The site on this target, a DUF6194 domain-containing protein, poses a problem of mixed chemistry. Its strands present aromatic and aliphatic side chains, while its loops combine more of these with acids and lysines. A binder has to cover nonpolar surface while paying for any charged group it takes out of water. Here the binder is a nanobody, followed through a ranked series of variants.

The target sequence is: MKIEEIKNYLLQNFDNLQLAEAENDLFFMHKKNDKLPFATLITKDNEYDAVSNLNREGFFRLNFPVDKDTFESLFKELPTGKKLEAFMHIGIDFTKEDTLMPHPTYGSMNWVCIVNPSRKTFETLIVKHLKQSYQKIN

The starting nanobody is: QGQLVESGGGLVQPGGSLRLSCADAGDTFGYNAMAWYRQAPGKERELVARILFMNYITYADFVKGRFTISRDNAKSTLYLQMNSLKPEDTAMYYCARGDGPSADFAYWGQGTRVTVSA

In silico complex, binder last:
């Protein structure tokens, strides 16, 4: 899918989101609470996170939180580190497309990520988790 | 909670530069929202810059591109690079940390003084 399709889906299907943009990255904030994003679309590498090699034409990474039980169910076979960047250095290939992964920096707080999801993966897997995360805000 | 310790303040001429540092001993540094605030004598404390979870950064309007907030997760250190300093930037500068990823700043350092004068 293209980044614009995911952006439009989020804004059309979740009423209480407000878009904020910083250096071409997209932050989907809750309208009543601008302190924490609901989801992000990141379009380039930065000095804190370059593991997905996003400085390629048309590449982006969708990032969002899930609940603890969901995260543990998705990643049962991975180490259970609670430190910042716990998943960054354990051998995960964060350049892999269309694959739901722990967030490299914030996986210890149940954030997940996916590079350039296919329409099938987005509609059959990602939307389910986004809706579950949105319901917890309500 | 670990104590926040600011450094890097001092006396500088107008147009000069300073880099403030804030050391945080906590092991959740990159998770917490962090900010720089300032307070001039007789004034209320005001936000200078904040950096949230996922590096979402906002600046006060008076910054106008002169200051840059950043953090180094490996060193658990927050920075404020201040360029083109003006006399009205004279204040005590405070590092603040949220209790988690939200910008509800619960923990504060003792501050570092910045004086801008000829």
């Amino acid at each position: 899918m293209k980044i614009e399709e995911i952006k439009n889906y989020l804004l059309q299907n979740f009423d209480n989101l407000q878009l904020a943009e910083a250096e071409n990255d997209l932050f989907f904030m809750h309208k009543k609470n601008d302190k924490l994003p609901f989801a992000t679309l990141i379009t380039k590498d930065n000095e804190y996170d370059a593991v997905s090699n996003l400085n390629r034409e048309g590449f982006f990474r969708l990032n969002f939180p899930v609940d603890k039980d969901t995260f543990e169910s998705l990643f049962k076979e991975l180490p259970t580190g609670k430190k910042l960047e716990a998943f960054m250095h354990i051998g995960i290939d964060f350049t892999k497309e269309d694959t739901l992964m722990p967030h490299p920096t914030y996986g210890s707080m149940n954030w997940v990520c996916i590079v350039n999801p296919s329409r099938k993966t987005f509609e059959t897997l990602i939307v389910k988790h986004l809706k579950q995360s949105y319901q917890k805000i309500n | 909670q670990g104590q926040l310790v600011e450094s890097g303040g001092g006396l500088v001429q107008p147009g000069g530069s300073l880099r403030l540092s804030c050391a945080d001993a906590g092991d959740t540094f990159g998770y917490n929202a962090m900010a720089w605030y300032r307070q001039a004598p007789g004034k209320e404390r005001e936000l200078v810059a904040r950096i949230l979870f996922m590096n979402y950064i906002t600046y006060a309007d008076f910054v106008k591109g002169r200051f840059t907030i950043s953090r180094d997760n490996a060193k658990s250190t927050l920075y404020l690079q201040m360029n083109s300093l003006k006399p009205e930037d004279t204040a005590m500068y405070y590092c603040a940390r949220g209790d988690g990823p939200s910008a509800d700043f619960a923990y504060w350092g003792q501050g570092t003084r910045v004086t801008v004068s000829a």

Nothing has been tested at the bench: structures and binding outcomes alike are computed. Residues are numbered sequentially along each chain, without an antibody numbering scheme. Every swap is made in the binder and judged against the working design, meaning the best variant so far. At the outset that is the starting nanobody, which the model cannot place reliably on the target.

With p.Asp104Ile in CDR3, the binder is predicted to hold the target less tightly. The swap trades a carboxylate for a branched hydrocarbon. Neither version settles into a trustworthy pose, so no contact explains the loss, and Asp104 stays.

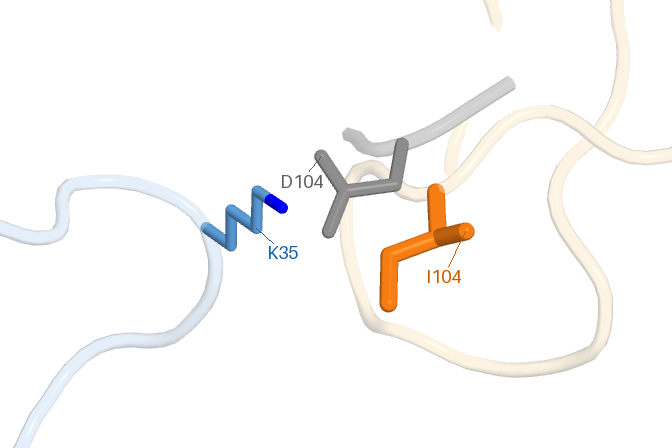
The p.Asp104Ile swap near target Lys35, with the old side chain in gray, the new one in orange and the target in blue. Only one of the repeated predictions is pictured each time, with dashes for its possible hydrogen bonds; the discussion ignores those that don't recur across predictions.

Under p.Phe53Pro in CDR2, the computed affinity hardly moves. Proline removes the aromatic ring and restricts the backbone, a substantial change for a loop, but the placement is uncertain both before and after. The swap is not kept.

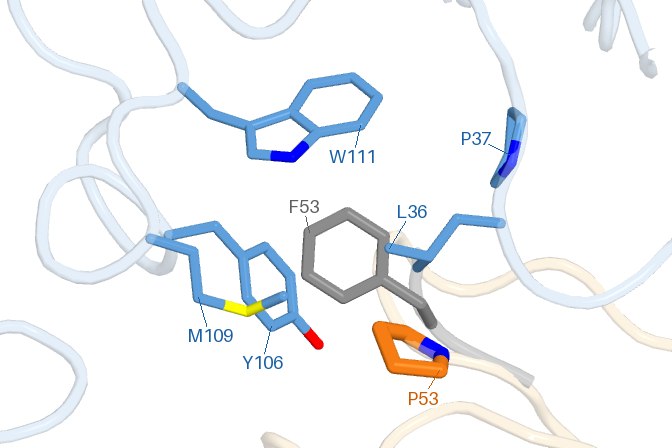
The p.Phe53Pro swap with target Leu36, Pro37, Tyr106, Met109 and Trp111.

Relative to the working design, p.Asp27Gly seems to leave predicted complex formation unaffected. CDR1 loses a negative charge and gains backbone freedom, yet the binder still has no definite position on the target. Asp27 is retained.

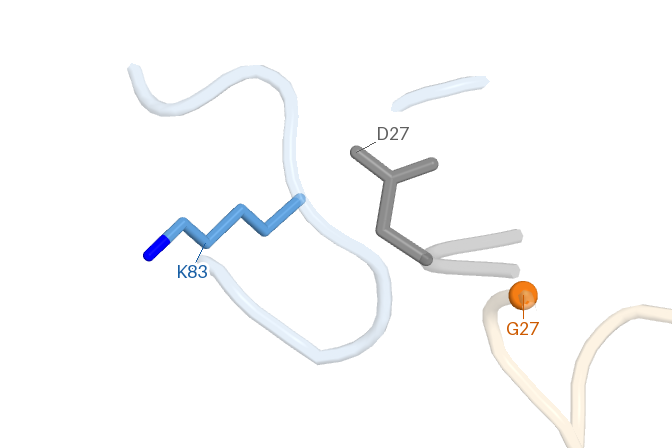
The p.Asp27Gly swap with target Lys83.

The model suggests that p.Tyr56Met in CDR2 leaves affinity about where it was. The tyrosine version offers no dependable contacts, whereas the methionine lies against Phe27 and Met29 on the target's strands. A flexible thioether is reasonable company for those nonpolar residues, but the contact brings no clear advantage and Tyr56 stays.

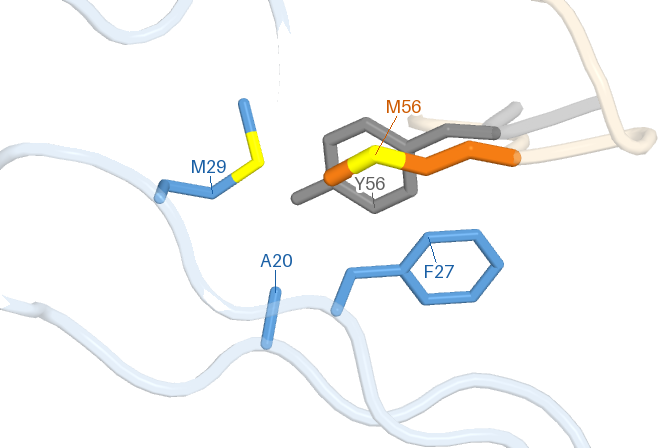
The p.Tyr56Met swap with target Ala20, Phe27 and Met29.

With p.Phe53Lys, the modelled binder appears to bind less tightly. Proline was tolerated at this CDR2 position, so the cost probably comes from introducing lysine more than from losing the ring. Its charge may be unwelcome here, though neither version has a pose firm enough to show why. The swap is dropped.

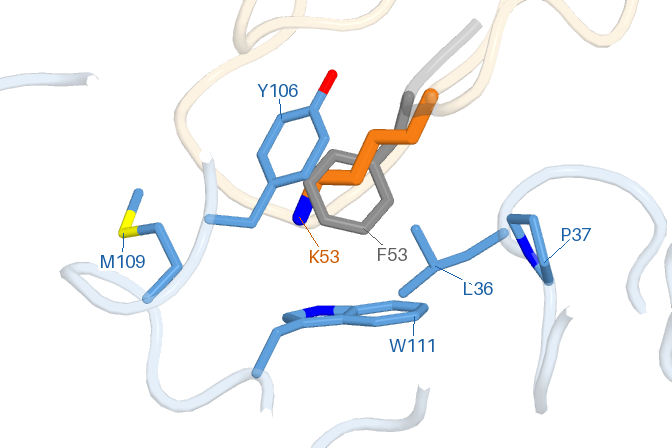
The p.Phe53Lys swap with target Leu36, Pro37, Tyr106, Met109 and Trp111.

Under p.Arg50Gln in CDR2, the predicted affinity stays essentially level. Glutamine keeps a polar, hydrogen-bonding side chain and gives up the positive charge. With both complexes poorly defined, this says little about what the arginine could do in a settled interface, and Arg50 remains.

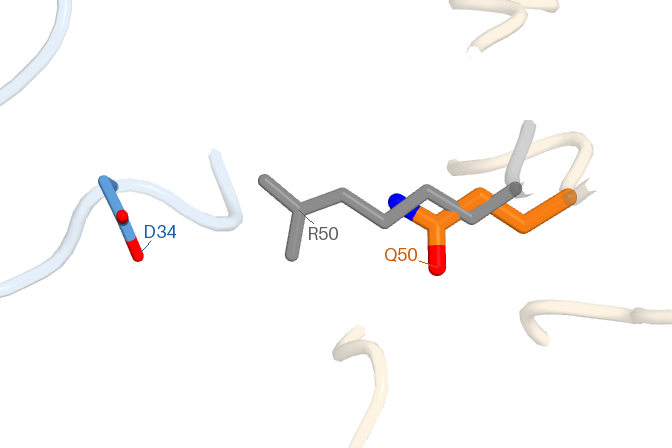
The p.Arg50Gln swap with target Asp34.

Compared with the working design, p.Phe53Ala is expected to make little difference to complex formation. The alanine methyl meets target Tyr106, where the phenylalanine version could not be placed with any certainty. Small nonpolar residues thus do about as well as the ring in this background, while lysine does worse. Alanine is not adopted.

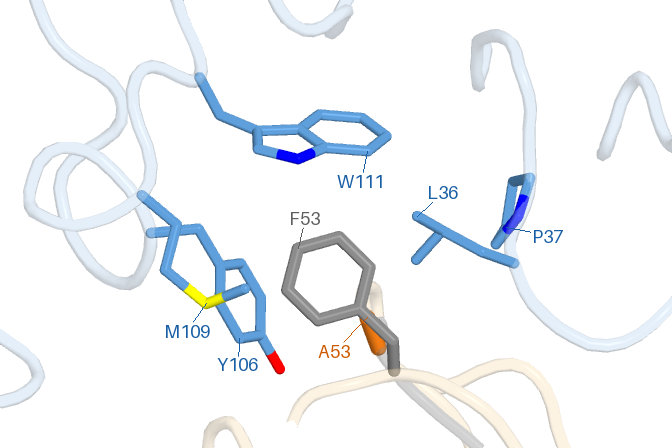
The p.Phe53Ala swap with target Leu36, Pro37, Tyr106, Met109 and Trp111.

The model suggests that p.Leu52Trp leaves affinity much as before. An indole gives CDR2 far more surface to bury, but the docking is unresolved with either residue and no partner can be assigned to it. The working design is still the starting sequence.

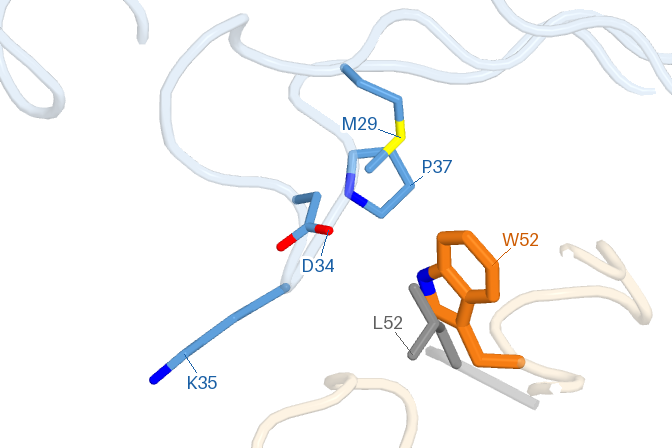
The p.Leu52Trp swap with target Met29, Asp34, Lys35 and Pro37.

With p.Met54Arg in CDR2, the binder is predicted to bind far more tightly. Where the methionine version had no settled orientation, Arg54 forms a salt bridge with target Asp25, donates a hydrogen bond to the backbone of target Lys44, and rests against target Ile42 and Asn46. Methionine has the length for such a spot, but it cannot pair with a carboxylate or offer a side-chain hydrogen to a carbonyl. Arginine does both, which plausibly anchors the loop. This variant becomes the working design.

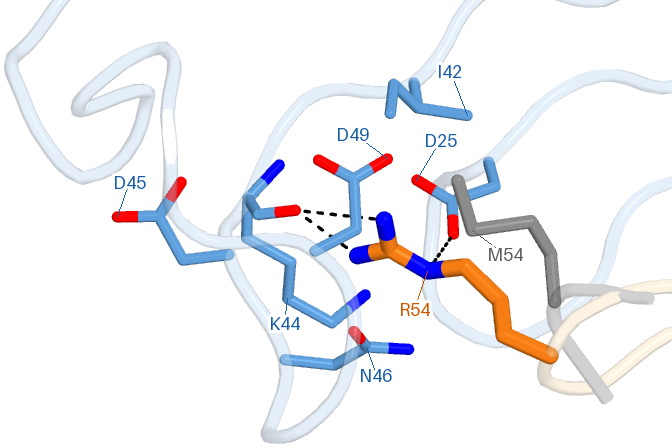
The p.Met54Arg swap, with the old binder superposed on the new pose, among target Asp25, Ile42, Lys44, Asp45, Asn46 and Asp49.

Under p.Phe53Met, the computed affinity moves upward. With Arg54 next door, binder Phe53 contacts target Phe27, Pro37, Tyr106 and Trp111; methionine keeps Pro37, Tyr106 and Trp111 and lets go of Phe27. Since it gains no partner, the likely explanation is fit: a flexible nonpolar chain may settle among these rings more comfortably than a rigid phenyl group. Such a patch would also account for lysine faring poorly and for the shorter alanine and proline adding nothing, although those designs lacked Arg54. Met53 is carried forward.

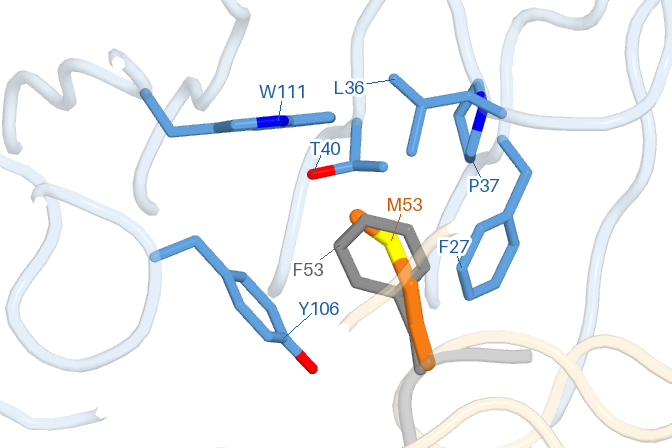
The p.Phe53Met swap with target Phe27, Leu36, Pro37, Thr40, Tyr106 and Trp111.

Relative to the working design, p.Tyr31Ile in CDR1 seems to leave modelled complex formation unchanged. The tyrosine sits among target Tyr48, Glu85, Thr105 and Tyr106, hydrogen bonding to Glu85 and to the backbone of Tyr48. Isoleucine forfeits those side-chain bonds but keeps the same neighbours, adds target Leu84 and preserves the main-chain hydrogen bond to Tyr106. Either the added packing compensates, or the hydroxyl gains little by exchanging water for the target. Tyr31 stays.

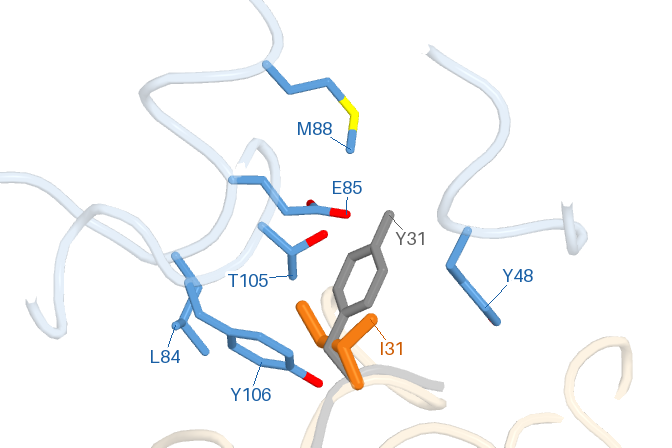
The p.Tyr31Ile swap with target Tyr48, Leu84, Glu85, Met88, Thr105 and Tyr106.

The model suggests that p.Arg50Gly leaves affinity lower than before. Binder Arg50 lies along target Asp34, pairing with its carboxylate and hydrogen bonding to its backbone, and glycine makes no lasting contact in its place. Elsewhere, binder Met53 loses target Pro37, and the binder's framework residue Asn73 loses its backbone hydrogen bond to target Tyr48. Arg50 may therefore help seat the whole binder, and it is kept. The neutral glutamine swap came before there was a defined pose, so it cannot tell us whether lost charge or glycine's flexibility matters more here.

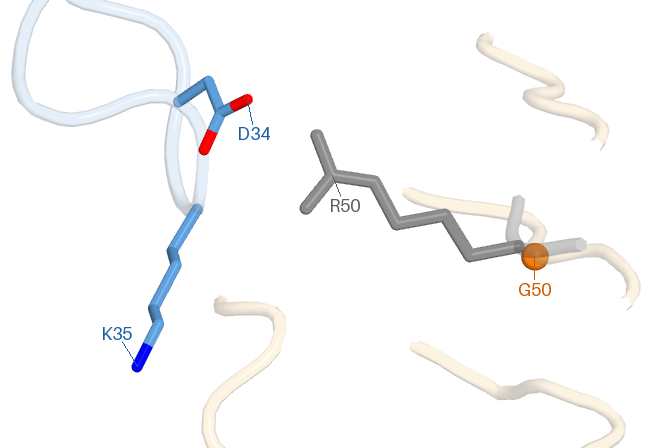
The p.Arg50Gly swap with target Asp34 and Lys35.

With p.Asp99Glu in CDR3, the binder is expected to bind about as tightly. Aspartate only grazes target Met109, and glutamate does the same despite its extra methylene. The longer acid finds no new partner, and Asp99 remains.

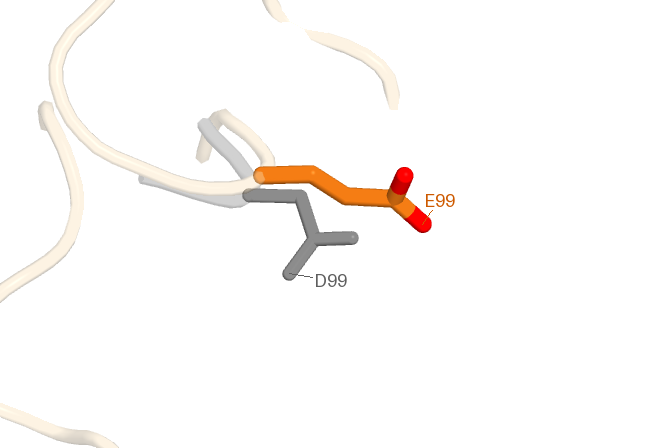
The p.Asp99Glu swap, with no target residue near enough to be drawn.

Under p.Gly100Arg in CDR3, the predicted affinity does not move appreciably. Glycine has no persistent contact, whereas arginine reaches target Leu84 and Tyr106 and hydrogen bonds to target Ser108 and the backbone of Lys82. Binder Tyr56 also picks up target Ala22, while the bond from binder Asn73 to target Tyr48 disappears. That loss, with the cost of ordering and desolvating a long charged chain, may cancel the gains. A busier interface need not be a better one, and the swap is set aside.

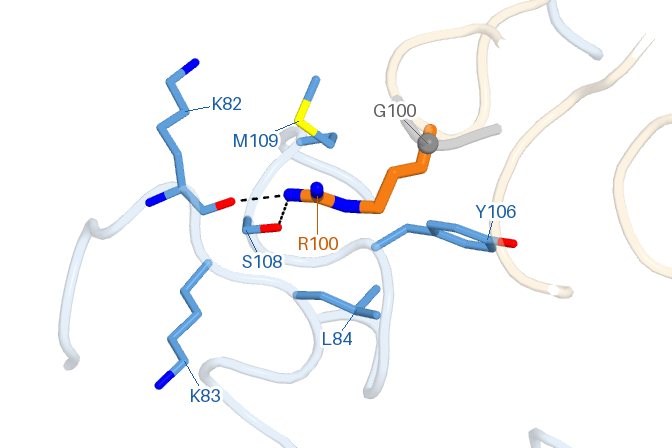
The p.Gly100Arg swap with target Lys82, Lys83, Leu84, Tyr106, Ser108 and Met109.

Against the working design, p.Arg54Lys is predicted to leave complex formation about equally favorable. Lysine keeps the contact with target Asn46 but gives up Asp25, Ile42 and the Lys44 backbone. It forms a salt bridge with target Glu23 instead, despite coming close to the positive charge of Lys44. Since both basic residues serve where methionine did much worse, the main requirement seems to be a cation that can reach one of the target's nearby acids. Arg54 is retained.

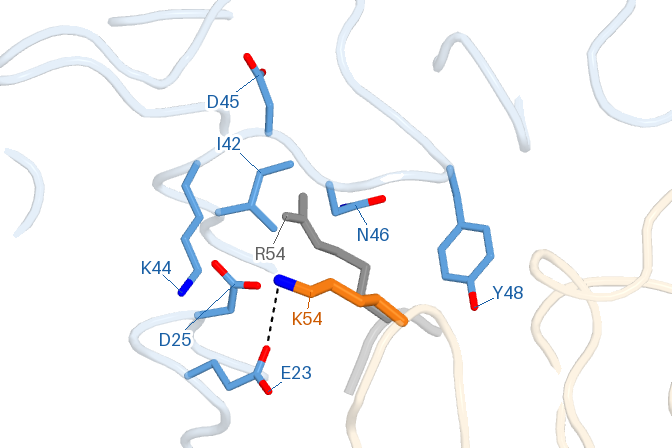
The p.Arg54Lys swap with target Glu23, Asp25, Ile42, Lys44, Asp45, Asn46 and Tyr48.

The model suggests that p.Pro101Phe in CDR3 lowers affinity. Proline nestles against target Leu36, Tyr106 and Met109, and phenylalanine keeps these while extending to Trp111. At the same time binder Met53 loses its own contact with Trp111, and binder Asn73 loses its bond to target Tyr48. The larger ring appears to compete with Met53 for the same patch, and removing proline may also loosen the loop. Pro101 stays.

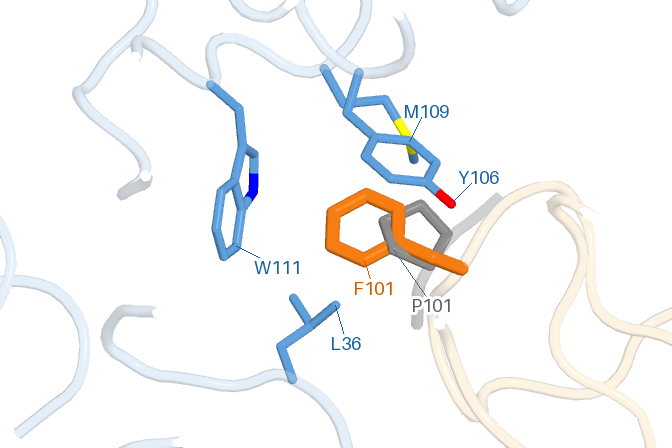
The p.Pro101Phe swap with target Leu36, Tyr106, Met109 and Trp111.

With p.Tyr31Trp, the modelled binder appears to bind just about as tightly. Tryptophan keeps the tyrosine's packing partners, a hydrogen bond to target Glu85 and the main-chain bond to target Tyr106. It spreads onto target Asp49 and His103 but loses the bond to the Tyr48 backbone. Tyrosine, isoleucine and tryptophan all rank alike, which points to their shared packing and main-chain bond as what matters. The working design keeps Tyr31.

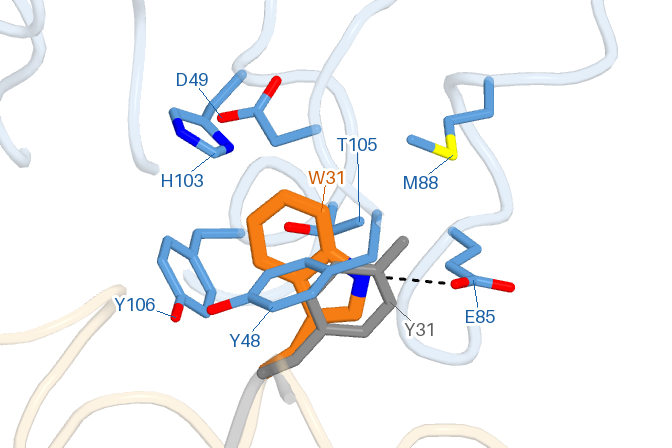
The p.Tyr31Trp swap with target Tyr48, Asp49, Glu85, Met88, His103, Thr105 and Tyr106.

Under p.Gly30Arg in CDR1, the computed affinity rises. Glycine merely brushes target Tyr48, whereas arginine lies against that residue and forms a salt bridge with target Glu85. Binder Arg54 also gains a contact with target Phe27. The bond from binder Asn73 to Tyr48 is lost here too, so its loss alone is unlikely to explain the earlier setbacks. Unlike arginine at binder position 100, this one finds a carboxylate, which may be why it repays its cost. The swap is kept.

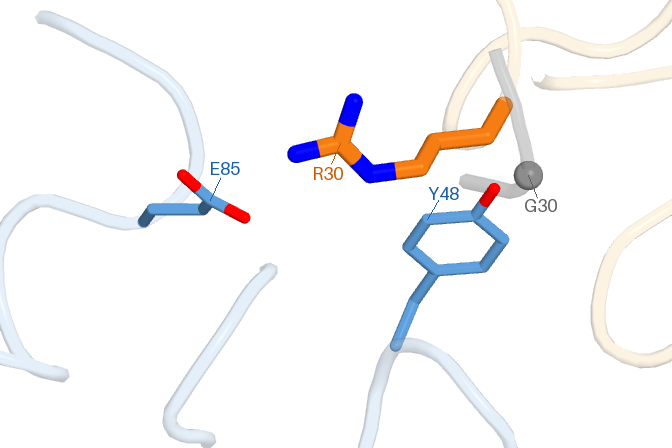
The p.Gly30Arg swap with target Tyr48 and Glu85.

The best design of the series combines p.Gly30Arg, p.Phe53Met and p.Met54Arg. It is predicted to bind far better than the start, and its interface is modelled with confidence.

Its sequence is: QGQLVESGGGLVQPGGSLRLSCADAGDTFRYNAMAWYRQAPGKERELVARILMRNYITYADFVKGRFTISRDNAKSTLYLQMNSLKPEDTAMYYCARGDGPSADFAYWGQGTRVTVSA

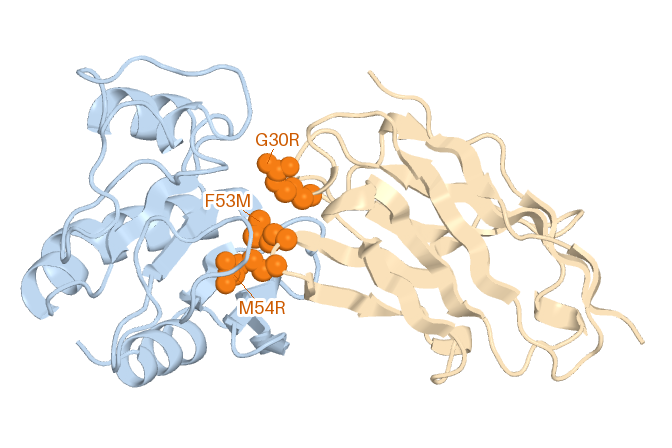
The whole final complex, with the target in pale blue, the binder in pale orange and the side chains that differ from the start as orange spheres.

The predictions favor a binder that pairs positive charges with the target's acids and fits nonpolar side chains of moderate size against its aromatic patch. Binder position 54 gives the largest gain and wants a long cation. In the final complex Arg54 bridges to target Asp25 and Asp49 and bonds to the Lys44 backbone, though lysine does about as well where it is tried. Binder Arg30 with target Glu85, and binder Arg50 with target Asp34, follow the same theme.

For the nonpolar surface, the predictions favor methionine at binder position 53, against target Pro37, Tyr106 and Trp111, and a compact proline at 101, against target Leu36 and Tyr106. Binder position 31 accepts each of the sizeable hydrophobic residues tried. Binder Tyr56 covers target Ala20, Phe27 and Met29, and binder Asp104 pairs with target Lys35, which in hindsight may explain the cost of isoleucine there. Untested contacts complete the interface, among them binder Asn55 with target Glu23 and a main-chain bond between binder Ala103 and target Lys35.

The changes to avoid in the binder, on these predictions, are lysine at 53, a bulky ring at 101, and stripping away the charged side chains at 50 and 104 in favor of glycine and isoleucine respectively. Extra contacts alone are not expected to help: the added charges that improve predicted binding here each meet an opposite charge on the target.